The starting design is a 94-residue helical minibinder set against the ribosomal processing cysteine protease Prp from a Clostridiales bacterium.

Target: MIRIVIWKDTKGNILGFSSEGHAGYEEEGKDIICASISTLFTTAVNALEEQLSWKDFYMVTGNESNFCEVWTPEGITDKERETANVILKTIIRGILDVEESVREEYGSDYLQVTTKTK

Starting design: SERMRINREFFNALLDFFDGKISVEELREALEEALEKMAKLDPEDVEQYAKNKAEQAEYSAEAREVPEEKFRELEEALEEFLEEAEELAEELAA

Binder helices 1 and 3 lie against the target's strands and neighboring loops. On helix 1, Phe10, Phe11 and Leu15 cover a patch around target Met59 and Phe67. Helix 3 runs from target Lys55 and Asp56 across to target Trp71 and Trp7. All structures and outcomes here are model predictions, untested by experiment.

Each mutant changes binder residues in the template, meaning the best design so far, and is compared with it.

## Mutant 1

Q: Is Gln56Gly with Ser60Ala predicted to be better, worse or a tie?

A: Far better. Binder Gln56 hydrogen-bonds to the backbone of target Asp56 and Phe57, whereas glycine only grazes the surface. Ala60 trades serine's hydrogen bond to target Glu69 for packing against target Phe67. Binder Lys53, Glu55 and Tyr59 gain contacts, suggesting that smaller side chains let helix 3 settle closer. Both changes enter the template.

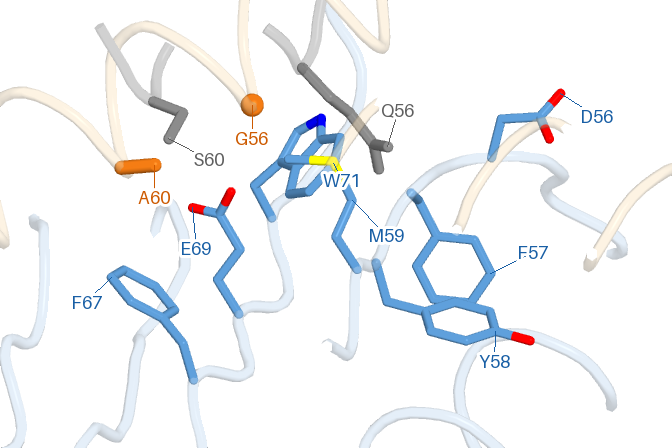
Gln56Gly and Ser60Ala near target Met59, Phe67 and Glu69, with old side chains gray, new ones orange and target residues blue. Each close-up shows one of several predicted models, with close polar atoms joined by dashes; the text goes by what most predictions agree on, which may be fewer bonds.

## Mutant 2

Q: Is the mutant with Asn52His and Ala63Pro predicted to be the better binder?

A: No, predicted far worse. Binder Asn52 hydrogen-bonds to the backbone of target Lys55, and Ala63 rests on target Trp7. The mutant cannot be placed reliably, so its contacts are unknown. Proline may distort helix 3, and histidine may not fit where asparagine does.

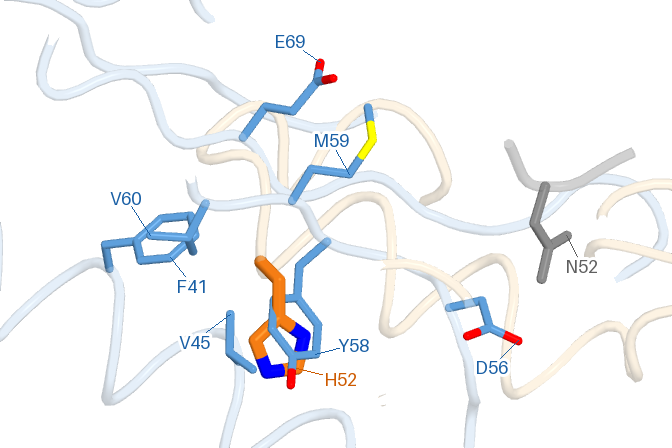
Asn52His, with the mutant laid onto the template's pose, shown with target Asp56, Tyr58 and Met59.

## Mutant 3

Q: Could you tell me whether Asp45Leu with Glu62Tyr tends to improve or spoil predicted binding?

A: It tends to spoil it badly, and no dependable pose emerges. Leucine would remove a like charge near target Asp56, but tyrosine cannot keep binder Glu62's salt bridge to target Lys118. That loss may outweigh any relief.

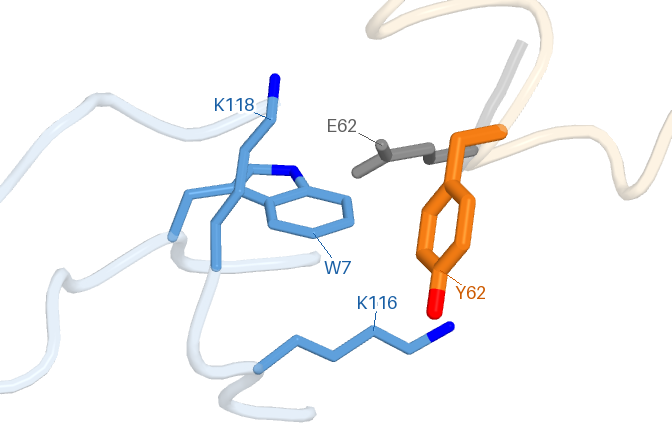
Glu62Tyr beside target Trp7, Lys116 and Lys118.

## Mutant 4

Q: Can Tyr49Glu with Arg64Gln be regarded as beneficial for modelled engagement of the target?

A: No, it is highly detrimental. Binder Tyr49 lies against target Asp56, where glutamate brings a repelling charge. Gln64 keeps only a hydrogen bond to target Glu20, losing arginine's salt bridge there and its packing on target Phe67. Both changes plausibly match these acidic sites less well.

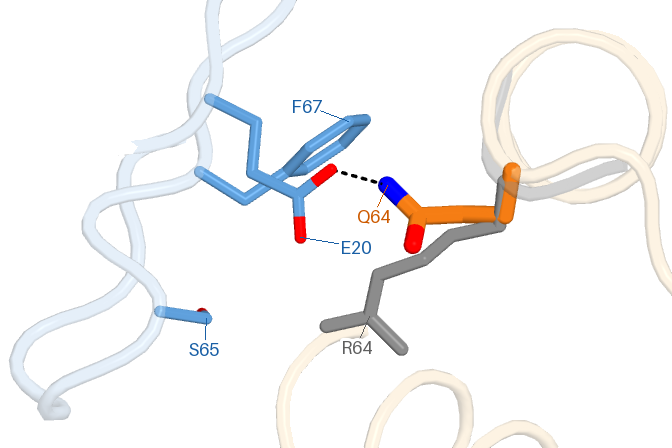
Arg64Gln beside target Glu20, Ser65 and Phe67.

## Mutant 5

Q: Is Leu31Glu with Tyr49Phe expected to increase affinity?

A: Yes, an increase is expected. Position 31, on binder helix 2, makes no lasting target contact either way, and Phe49 leans on target Asp56 as tyrosine does, so the hydroxyl seems dispensable. These contacts do not explain the gain, though binder Asn12 and Lys53 pick up hydrogen bonds to the target. Both changes are kept.

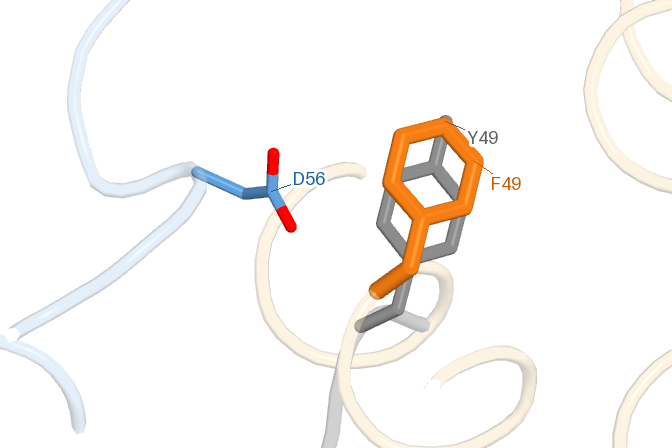
Tyr49Phe beside target Asp56.

## Mutant 6

Q: How do the predictions tag Asn12Asp with Glu55Leu: better, worse or tie?

A: Better. Binder Asp12 keeps the hydrogen bond to target Thr61 and adds one to the backbone of target Gly62. Leu55 stays against target Trp71, shedding both glutamate's hydrogen bond to the backbone of target Glu74 and its like charge near that residue. Either change could be responsible, and both join the template.

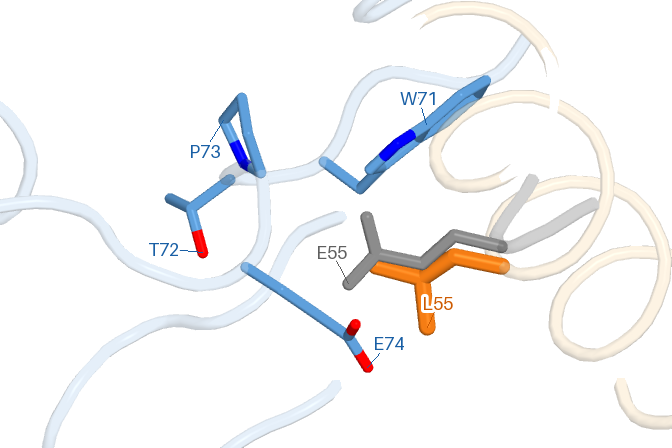
Glu55Leu beside target Trp71, Pro73 and Glu74.

## Mutant 7

Q: Do Phe10Leu and Phe11Gly give the better predicted binder?

A: No, predicted comparable, so the template stays. Both binder rings contact target Met59, and Phe11 also covers target Val60, Thr61 and Phe67. Leu10 loses steady contact and Gly11 merely brushes the patch. Binder Leu14 now reaches target Met59 and may compensate, but the contacts do not fully explain the tolerance.

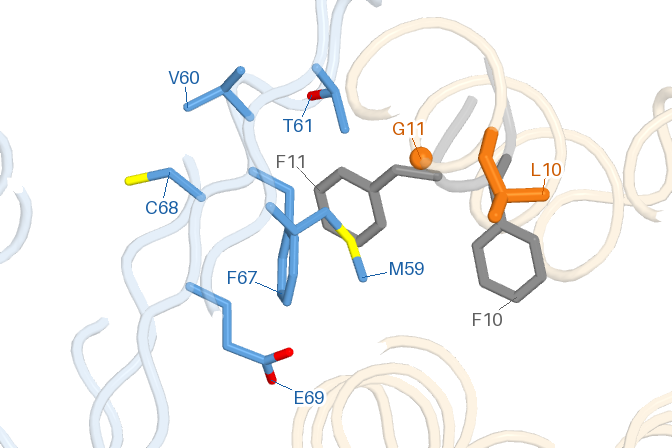
Phe10Leu and Phe11Gly near target Met59, Thr61 and Phe67.

## Mutant 8

Q: Would you say Arg3Met with Phe11Val improves or spoils computed binding?

A: It spoils it. Met3 loses binder Arg3's salt bridge to target Asp56, and binder Asn7's hydrogen bond to that residue also goes. Val11 retains most of the ring's partners. Since mutant 7 tolerates even glycine at position 11, losing arginine is the likelier cause.

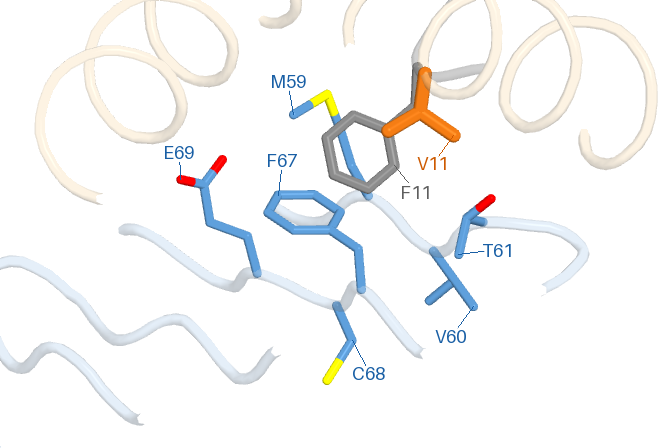
Phe11Val beside target Met59, Thr61 and Phe67.

## Mutant 9

Q: Can Phe10Ile with Tyr59Asn be considered beneficial for predicted engagement?

A: No, it is detrimental. Ile10 loses contact with target Met59. Binder Tyr59 nestles against target Trp7, Trp71 and Lys118, while asparagine instead hydrogen-bonds to target Glu69 and Lys118. Those polar bonds probably cannot replace a ring covering the tryptophans.

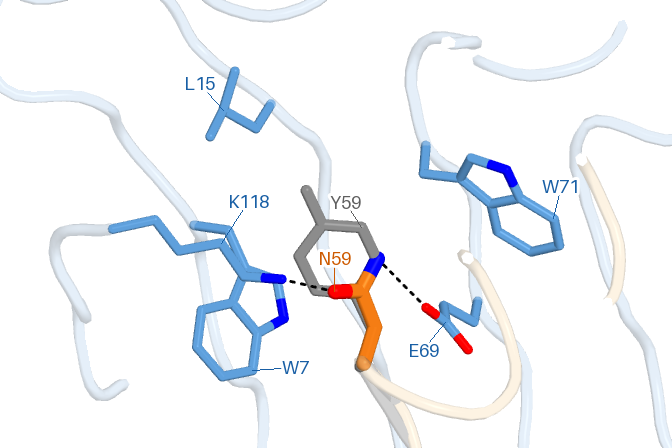
Tyr59Asn among target Trp7, Glu69, Trp71 and Lys118.

## Mutant 10

Q: Should Arg3Tyr with Asn52His be expected to raise affinity?

A: No; a large decrease is expected, and the mutant's placement is uncertain. Tyrosine cannot form binder Arg3's salt bridge with target Asp56, and histidine may disrupt Asn52's bond to the backbone of target Lys55. Asn52His also appears in mutant 2, which casts suspicion on it without isolating it.

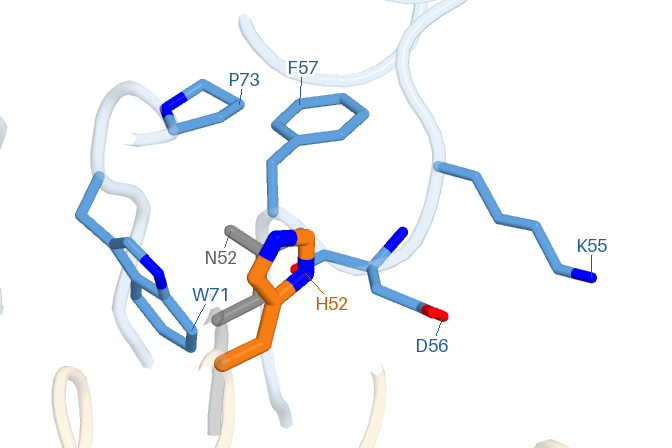
Asn52His near target Lys55, Asp56 and Trp71.

## Mutant 11

Q: Better, worse or tie: what is predicted for Arg8Leu with Ala60Pro?

A: Far worse, with no trustworthy pose. Binder Arg8 lies along target Thr61 and Gly62, and Ala60 lightly touches target Phe67 and Glu69. Proline lacks the backbone hydrogen that a helix needs and may kink helix 3, although the shorter leucine could contribute too.

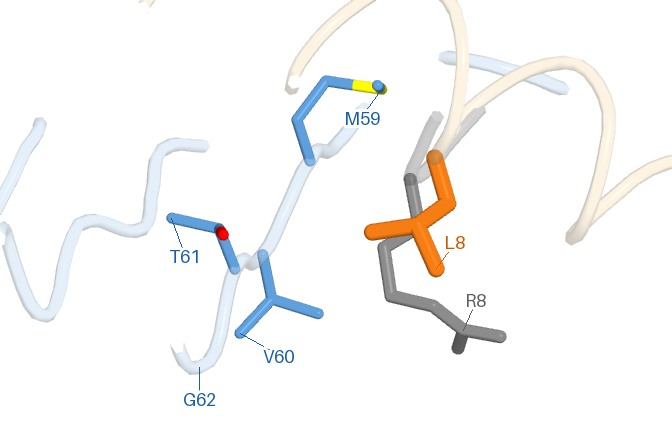
Arg8Leu beside target Thr61 and Gly62.

## Mutant 12

Q: Is the mutant with Lys53His and Gly56Tyr predicted to bind better?

A: No, predicted far worse. Binder Lys53 spans target Asp56, Met59 and Trp71, while Gly56 skims target Met59, Glu69 and Trp71. The mutant has no reliable pose to inspect, but a tyrosine ring in glycine's place probably props the helix away.

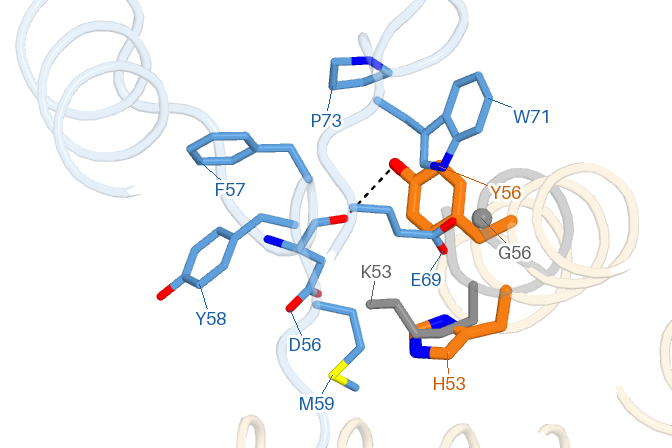
Lys53His and Gly56Tyr near target Asp56, Met59 and Trp71.

## Mutant 13

Q: Could you say whether Leu55Tyr with Gly56Ser tends to improve or spoil modelled binding?

A: It tends to spoil it severely. Binder position 55 shifts its packing from target Trp71 to target Glu74, and Lys53 also loses that tryptophan. Ser56 presses on target Met59, which glycine only skims. Uncovering the tryptophan may be costly, and even serine may crowd position 56.

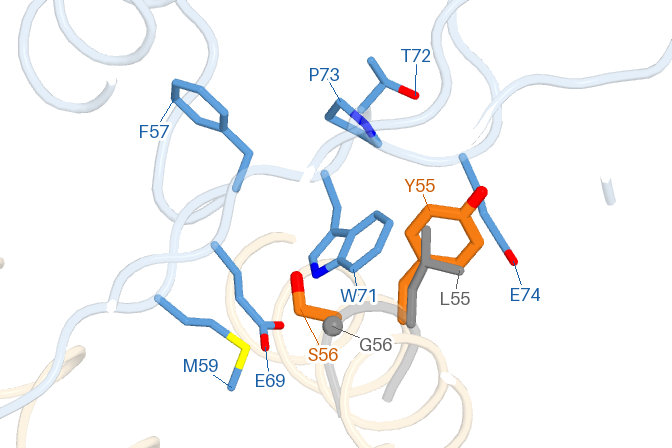
Leu55Tyr and Gly56Ser near target Met59, Trp71 and Glu74.

## Mutant 14

Q: Does Arg3Trp with Lys53Arg count as beneficial for predicted engagement?

A: No, it is strongly detrimental. Trp3 rests on target Asp56 and Tyr58 without arginine's salt bridge. Arg53 forms its own bridge to target Asp56 but lacks lysine's contact with target Trp71. Binder Asn7, Asp42 and Phe49 also lose contacts with target Lys55 or Asp56, so the new bridge apparently cannot make up for the disturbed network.

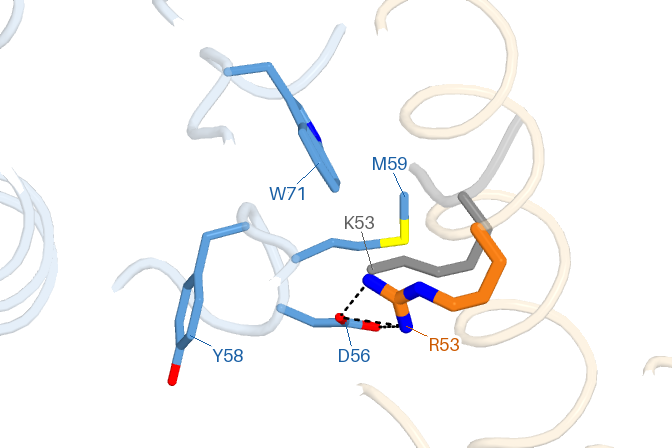
Lys53Arg beside target Asp56, Met59 and Trp71.

## Mutant 15

Q: Is higher affinity expected from Leu15Lys with Asn52Pro?

A: No; a steep decrease is expected. Lys15 still touches target Phe67, but brings a charge to a nonpolar contact. Pro52 stays against target Asp56, loses asparagine's hydrogen bond to the backbone of target Lys55, and may strain helix 3.

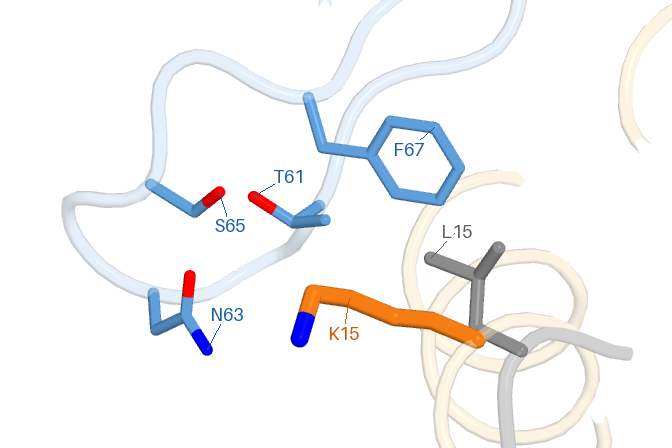
Leu15Lys near target Thr61 and Phe67.

## Mutant 16

Q: Which predicted tag fits Gln48Leu with Ala60Gly: better, worse or tie?

A: Worse. Leu48 loses glutamine's faint contact with target Pro73 and Glu74, and Gly60 grazes target Phe67 and Glu69 just as alanine does. The contacts explain little; glycine may make the helix less stable.

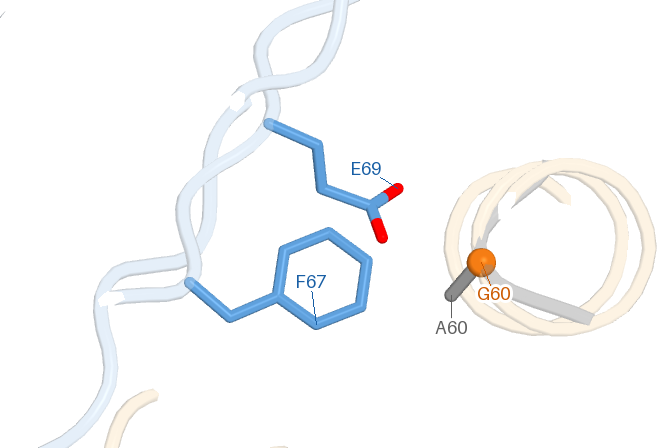
Ala60Gly beside target Phe67 and Glu69.

## Mutant 17

Q: Do Arg3Lys and Ala63Glu make the better predicted binder?

A: No, predicted far worse. Lys3 keeps a positive charge near target Lys55 but loses the salt bridge to target Asp56. Binder Ala63 fits against target Val5 and Trp7. Glutamate leaves that tryptophan and, despite a hydrogen bond to target Ser18, is probably repelled by nearby target Glu20.

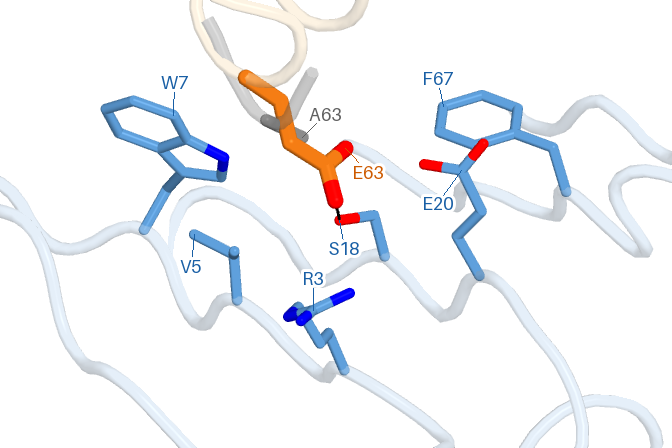
Ala63Glu among target Val5, Trp7, Ser18 and Glu20.

## What the target wants

The best design is mutant 6, predicted to be far better than the start. It carries Asn12Asp, Leu31Glu, Tyr49Phe, Glu55Leu, Gln56Gly and Ser60Ala.

Final design: SERMRINREFFDALLDFFDGKISVEELREAEEEALEKMAKLDPEDVEQFAKNKALGAEYAAEAREVPEEKFRELEEALEEFLEEAEELAEELAA

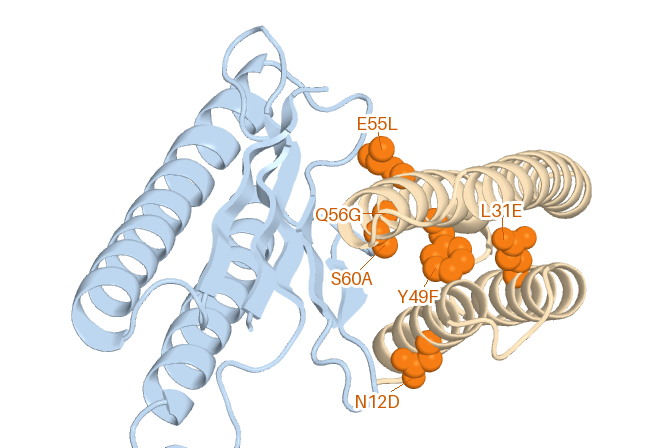
The whole final complex, with the target pale blue, the binder pale orange and side chains that differ from the start as orange spheres.

Because the changes come in pairs, preferences at single positions are inferences. The predictions favor a close-fitting helix 3, with glycine at 56 and alanine at 60 and 63. Around these small residues, binder Lys53, Leu55 and Tyr59 cover target Trp71, and Tyr59 also reaches target Trp7.

At the edges, they favor matched polar groups: binder Arg3 with target Asp56, Glu62 with target Lys118, Arg64 with target Glu20, Asn52 with the backbone of target Lys55, and Asp12 with target Thr61 and Gly62. An uncharged ring suits binder position 49, while the rings at 10 and 11 appear replaceable despite their contacts.

The predictions disfavor proline in helix 3, bulk at binder position 56, acidic side chains at 49 or 63 beside the target's own acids, and replacing Arg3, even with lysine.